# Fitting a nanobody to a PhnO-related protein

This site on a bacterial PhnO-related protein mixes exposed hydrophobic side chains with acids and amides along a largely helical surface. A binder has to cover the greasy parts while leaving the polar groups either a partner or access to water.

Target sequence: MQNFIVYGHCDKGIKFRPSDWTERLVNTHTTTQQSKQCVHVFNINGIKGIKVKTCLEETNLVLLNQILDFATSNNLVIKYIGRYDEKSD

Starting nanobody: EVQLVESGGGLVKPGGSLRLSCAASGFTISDNYMFWFRQAPGKEREFVSAISPGGNTQYADSVKGRFTISRDNAKNSLYLQMNSLRAEDTAVYYCVTFVTVNGRYRKYWGQGTLVTVSS

All structures and binding outcomes here are computed, not measured. Residues are numbered sequentially along each chain, not by an antibody scheme. Mutations are always in the binder, and each candidate is compared with the parent, the best design so far.

## CDR2 and CDR3 along the helices

Once serine 52 to lysine and glycine 54 to asparagine are introduced, the binder is predicted to bind far more loosely. Ser52 rests against target Glu57, while Gly54 only grazes the target. Lysine may be too long to fit, but the candidate has no reliable placement, and neither mutation is isolated.

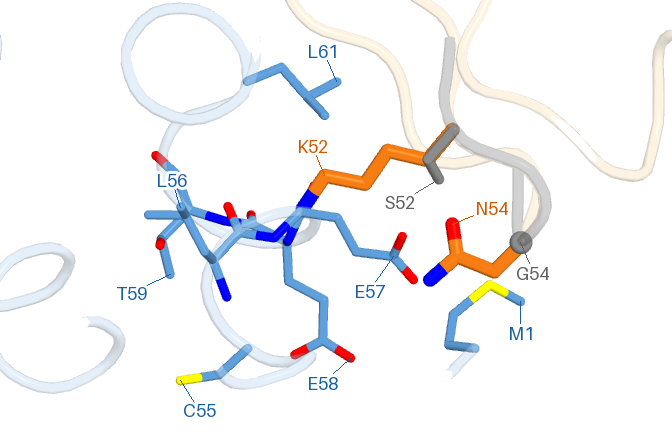
Serine 52 to lysine and glycine 54 to asparagine, overlaid on the parent's pose near target Glu57, with old side chains gray, new ones orange and target residues blue. Here and below, any dashes link polar atoms that lie close in one sampled model; some don't hold up in repeat predictions, and the text doesn't count them.

If we introduce phenylalanine 98 to tyrosine, we see tighter predicted binding, and this becomes the parent. The CDR3 ring still lies against target Leu68, Asp69 and Thr72, and gains a hydrogen bond to Asn65. The hydroxyl probably satisfies that amide without sacrificing packing. Binder Ser52 also gains a hydrogen bond to target Glu57.

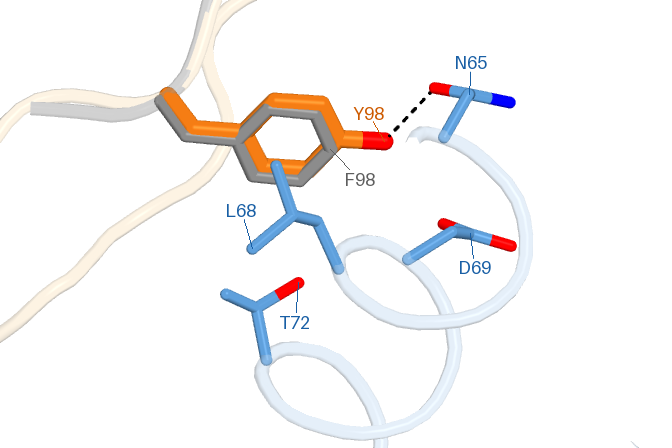
Phenylalanine 98 to tyrosine, with target Asn65, Leu68, Asp69 and Thr72.

## CDR1 and CDR2 around target Glu57

Predicted binding after glycine 54 to histidine is on par with the parent's, so glycine stays. Histidine turns a glancing contact with target Glu57 into packing and a hydrogen bond, which may merely replace one with water.

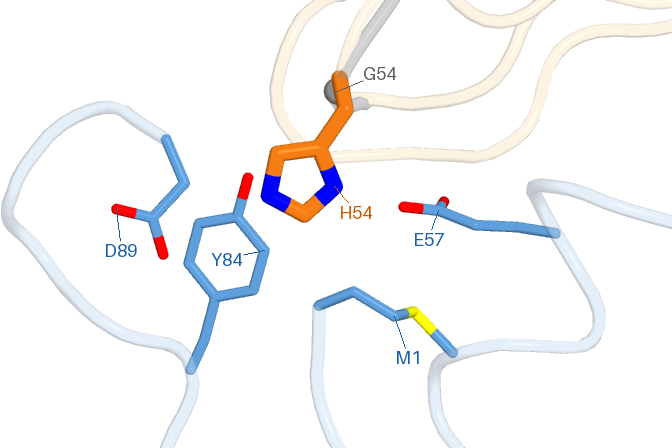
Glycine 54 to histidine, near target Met1 and Glu57.

The modelled interface after aspartate 31 to histidine is plausibly as stable as before, and the parent stands. This CDR1 position, previously without a steady partner, now touches target Tyr84. Binder Tyr33 gains a hydrogen bond to target Asn3 while binder Ser52 loses its own, so the effects may cancel.

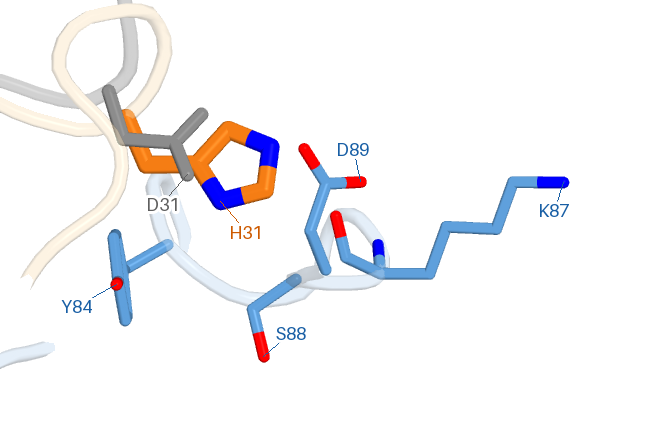
Aspartate 31 to histidine, near target Tyr84.

Applied to the parent, isoleucine 29 to phenylalanine, tyrosine 33 to phenylalanine, proline 53 to isoleucine and lysine 107 to glutamate strongly disfavor predicted binding. No dependable complex emerges. Binder Lys107 forms a salt bridge with target Asp69, so glutamate probably substitutes repulsion for attraction. Losing the rigid proline beside target Met1 could also matter.

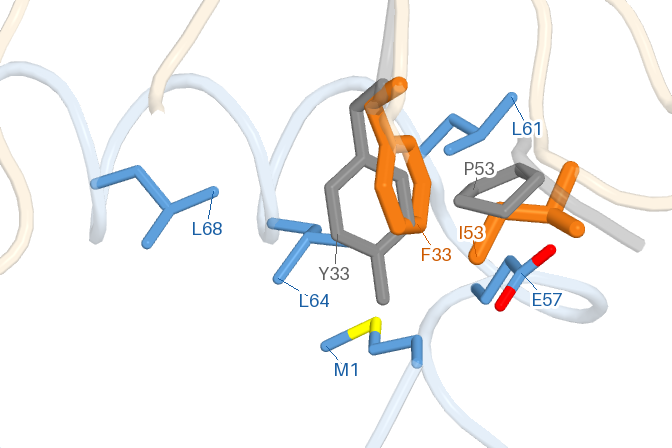
Tyrosine 33 to phenylalanine and proline 53 to isoleucine, near target Met1, Glu57 and Leu61.

With tyrosine 33 to phenylalanine and asparagine 56 to tyrosine, the binder is predicted to bind more tightly, and both carry forward. Phe33 gives up a hydrogen bond to target Glu57 but keeps its packing there and against Leu61 and Leu64, adding Met1. Where binder Asn56 only touches target Glu58, tyrosine hydrogen-bonds to it and reaches Glu57, which also gains a bond to the binder's Gly54 backbone. Broader coverage may explain the pair's gain.

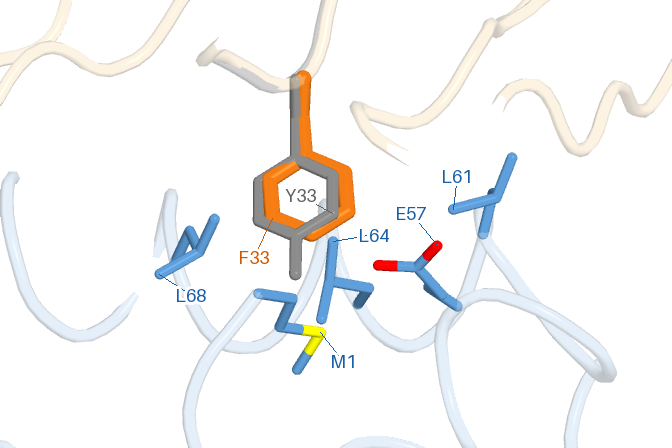
Tyrosine 33 to phenylalanine, with target Met1, Glu57, Leu61 and Leu64.

## Polar contacts across the helical face

If we introduce glutamine 58 to leucine and tyrosine 105 to phenylalanine, we see far looser predicted binding. Binder Gln58 hydrogen-bonds to the backbone of target Leu61, and binder Tyr105 to target Tyr80. Neither new side chain can do this, which may be why the candidate finds no convincing position.

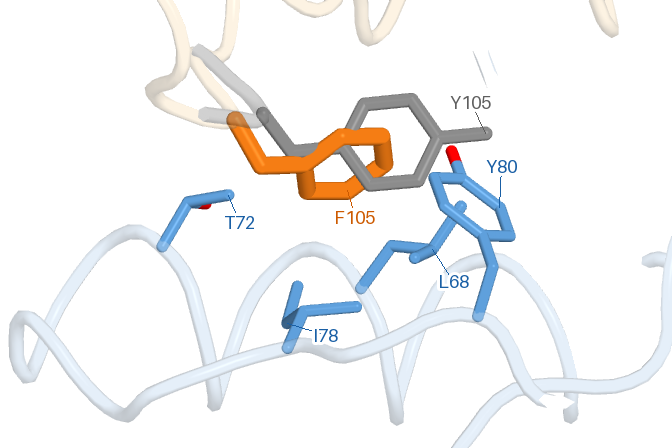
Tyrosine 105 to phenylalanine, overlaid on the parent's pose near target Leu68, Ile78 and Tyr80.

Predicted binding after tyrosine 98 to serine is far worse than the parent's, and the docking is uncertain. Serine keeps a hydroxyl but is presumably too short to reach target Asn65 or cover Leu68, Asp69 and Thr72.

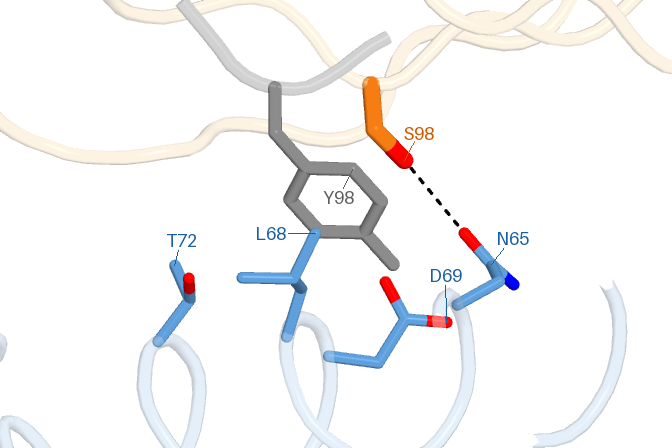
Tyrosine 98 to serine, with target Asn65, Leu68, Asp69 and Thr72.

The modelled interface after glycine 54 to arginine is plausibly as stable as before, so glycine remains. Arginine keeps the backbone hydrogen bond to target Glu57 and adds salt bridges to Glu57 and Glu58. The cost of desolvating and ordering a flexible, charged side chain may offset the attraction.

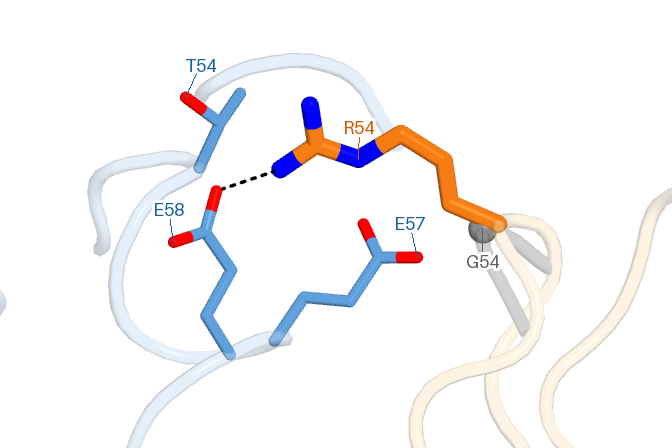
Glycine 54 to arginine, near target Glu57 and Glu58.

Applied to the parent, tyrosine 98 to glycine strongly disfavors predicted binding. The position loses all steady contact, and binder framework residue Phe37 comes away from target Asn65. As with serine, the likely problem is the missing ring.

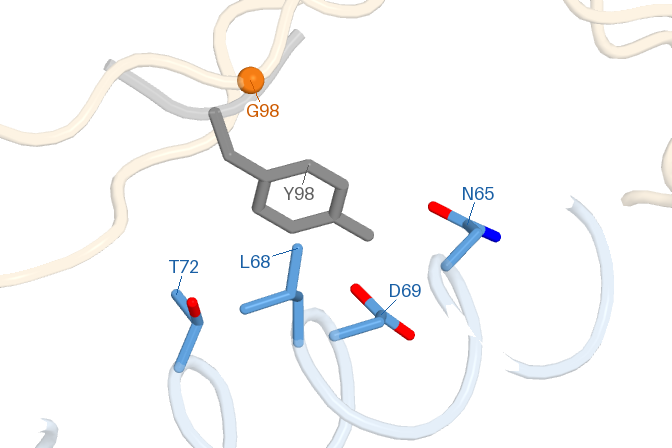
Tyrosine 98 to glycine, with target Asn65, Leu68, Asp69 and Thr72.

Once glycine 54 to serine, tyrosine 56 to phenylalanine, valine 101 to isoleucine and lysine 107 to glutamate are made, the binder is expected to bind far more loosely. Its placement is unreliable. Phenylalanine lacks the hydroxyl to bond with target Glu58, and the charge reversal facing target Asp69 is again a suspect.

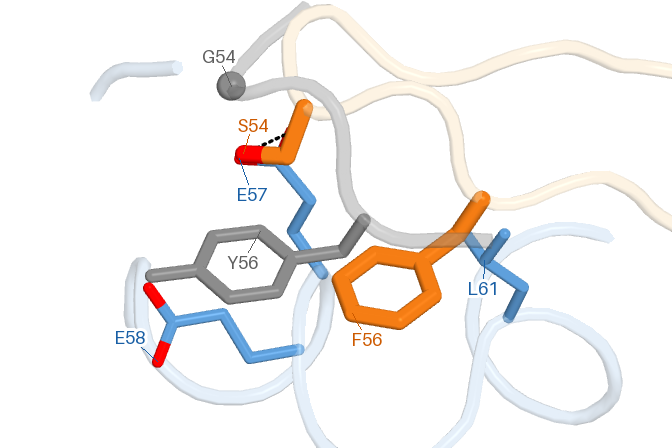
Tyrosine 56 to phenylalanine and glycine 54 to serine, near target Glu57 and Glu58.

If we introduce serine 52 to threonine and glutamine 58 to methionine, we see much looser predicted binding, with no trustworthy arrangement. Threonine's extra methyl may crowd target Glu57 and Leu61, while methionine cannot reproduce glutamine's hydrogen bond to the Leu61 backbone.

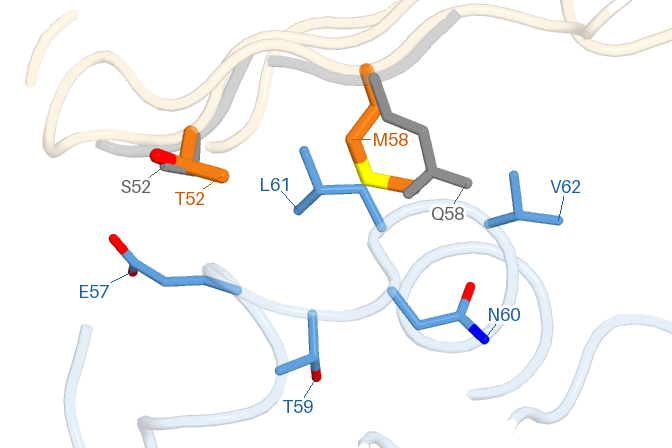
Glutamine 58 to methionine and serine 52 to threonine, overlaid on the parent's pose near target Glu57 and Leu61.

Predicted binding after serine 52 to histidine, glutamine 58 to isoleucine, glycine 103 to serine and arginine 104 to tyrosine is far worse than the parent's. The complex is again poorly defined. Besides disturbing the same CDR2 pair, this candidate removes the charge that bridges binder Arg104 to target Asp11.

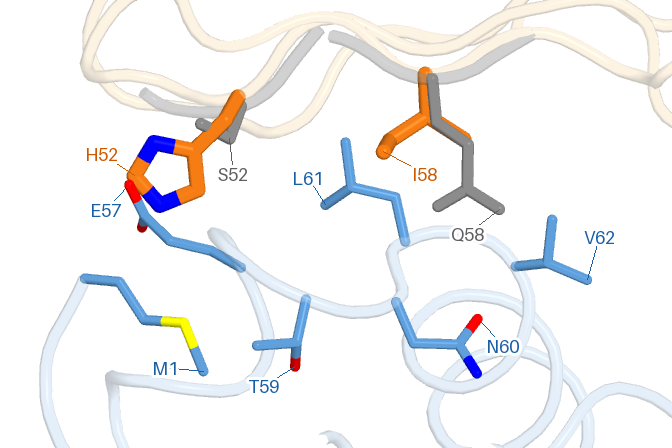
Glutamine 58 to isoleucine and serine 52 to histidine, overlaid on the parent's pose near target Glu57 and Leu61.

## CDR3 at the target's strand

The modelled interface after phenylalanine 33 to alanine, threonine 100 to arginine, asparagine 102 to arginine and tyrosine 105 to threonine is plausibly more stable, and all four enter the parent. Arg100 trades threonine's hydrogen bond to target Tyr80 for packing against it, and bonds to target Gln2. Binder Thr105 lets go of target Leu68 but still touches Ile78 and hydrogen-bonds to Tyr80, suggesting that a small hydroxyl-bearing side chain suffices.

Binder Ala33 now only brushes the target, and Arg102, like the asparagine, has no steady partner. In CDR2, Ser52 switches its hydrogen bond to target Glu58. No single mutation can take the credit.

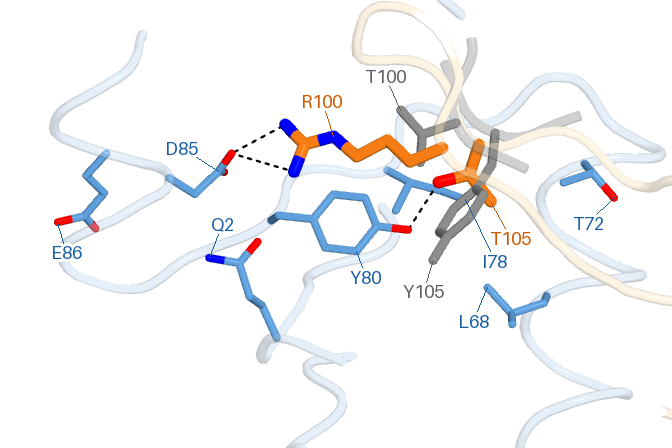
Tyrosine 105 to threonine and threonine 100 to arginine, with target Gln2, Ile78 and Tyr80.

## Around target Leu61 and Asn65

Applied to the parent, alanine 33 to valine with tyrosine 56 to phenylalanine is predicted to be binding-neutral and is not kept. Valine reaches target Leu61. Phenylalanine loses a hydrogen bond to the target's Thr59 backbone but still covers Glu58, Thr59 and Leu61, so the ring may matter more than its hydroxyl.

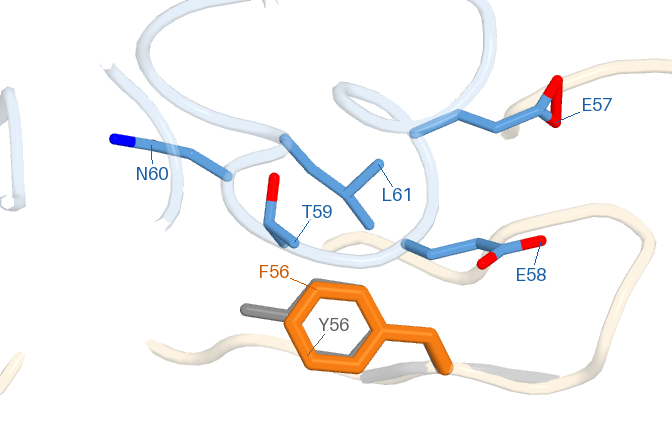
Tyrosine 56 to phenylalanine, with target Glu58, Thr59 and Leu61.

With phenylalanine 35 to leucine, glutamine 58 to serine, tyrosine 98 to histidine and arginine 106 to lysine, the binder is predicted to bind far more loosely. Leucine loses contact with target Leu61, serine misses the backbone bonds to Leu61 and Val62, and histidine no longer engages target Asn65. These losses probably add up, while binder position 106 stays marginal.

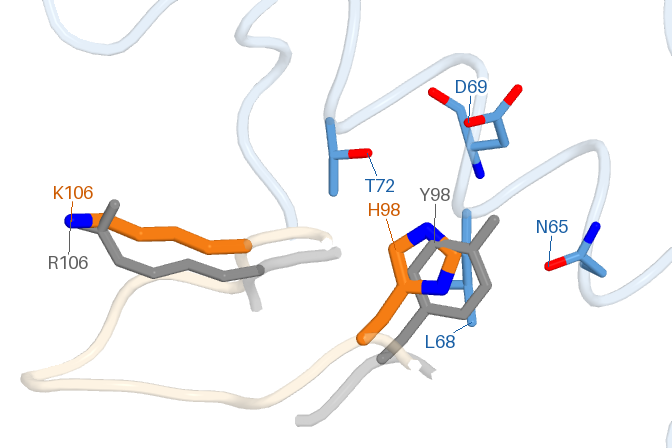
Tyrosine 98 to histidine and arginine 106 to lysine, near target Asn65, Asp69 and Thr72.

If we introduce serine 52 to asparagine, glycine 54 to tyrosine, tyrosine 56 to histidine and tyrosine 98 to histidine, we see far looser predicted binding. Binder Tyr54 and His56 only skim the target, and His98 bonds to target Asp69 but loses Asn65. A bond from binder Asn52 to the target's Glu57 backbone apparently cannot compensate.

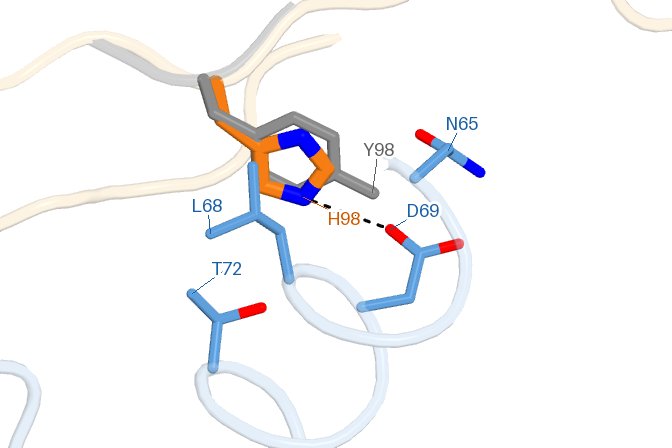
Tyrosine 98 to histidine, with target Asn65, Leu68 and Asp69.

Predicted binding after alanine 50 to isoleucine and tyrosine 56 to arginine is far worse than the parent's, with no credible fit. Both original residues touch target Leu61. Isoleucine may overfill the space, and arginine gives up the aromatic surface.

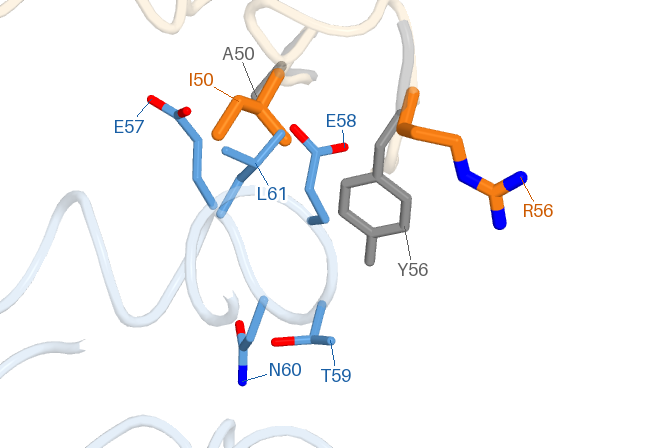
Tyrosine 56 to arginine and alanine 50 to isoleucine, overlaid on the parent's pose near target Glu58 and Leu61.

The modelled interface after glycine 54 to serine, tyrosine 56 to tryptophan, tyrosine 98 to phenylalanine and arginine 106 to asparagine is plausibly as stable as before, and the parent stays. Both rings lose hydrogen bonds but spread their packing, tryptophan to target Asn60 and phenylalanine to Thr72. This, with a bond from binder Ser54 to target Glu58, may offset the losses. Binder Asn106 makes no steady contact.

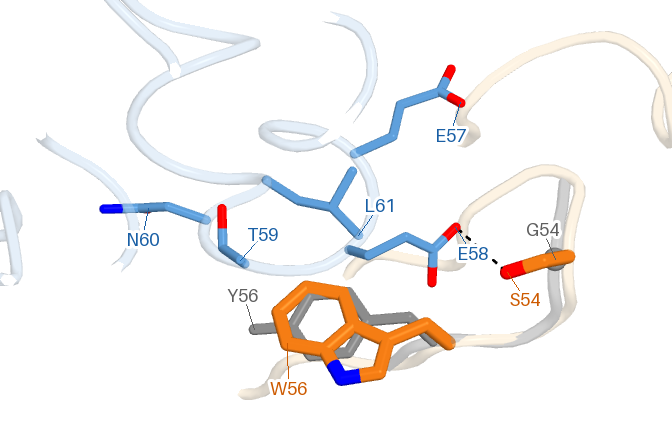
Tyrosine 56 to tryptophan and glycine 54 to serine, near target Glu58, Asn60 and Leu61.

## What this surface asks of a binder

The best design carries Ala33, Tyr56, Tyr98, Arg100, Arg102 and Thr105. It is predicted to bind far better than the start, with moderate confidence in its modelled interface.

Final sequence: EVQLVESGGGLVKPGGSLRLSCAASGFTISDNAMFWFRQAPGKEREFVSAISPGGYTQYADSVKGRFTISRDNAKNSLYLQMNSLRAEDTAVYYCVTYVRVRGRTRKYWGQGTLVTVSS

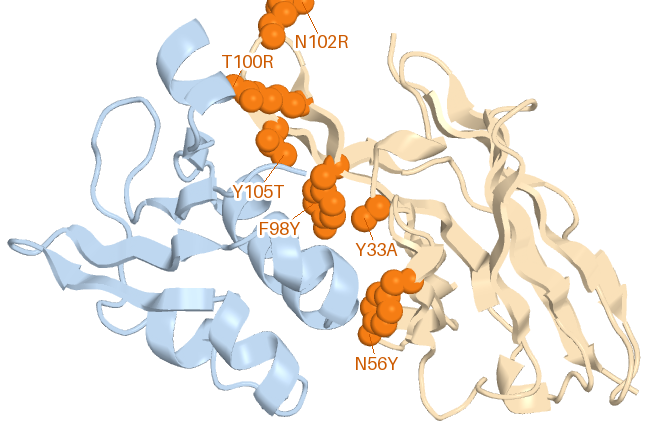
The final complex, with the target pale blue, the binder pale orange and side chains that differ from the start as orange spheres.

The predictions favor a six-membered aromatic ring at binder position 98 over target Leu68 and Asp69, preferably tyrosine, which also bonds to Asn65. Shrinking it to serine or glycine is strongly disfavored. At binder position 56, tyrosine, phenylalanine or tryptophan can cover target Glu58 and Leu61, while Arg100 and Thr105 of the binder suit the target's strand.

With less certainty, because these positions change only alongside others, the predictions favor keeping the binder's small Ala50 and Ser52, its Gln58 amide against the target backbone, and its Lys107 opposite target Asp69. They argue against bulk at 50 or 52, losing the amide at 58, and an acid at 107. Extra contacts from binder positions 31 and 54 bring no predicted gain on their own.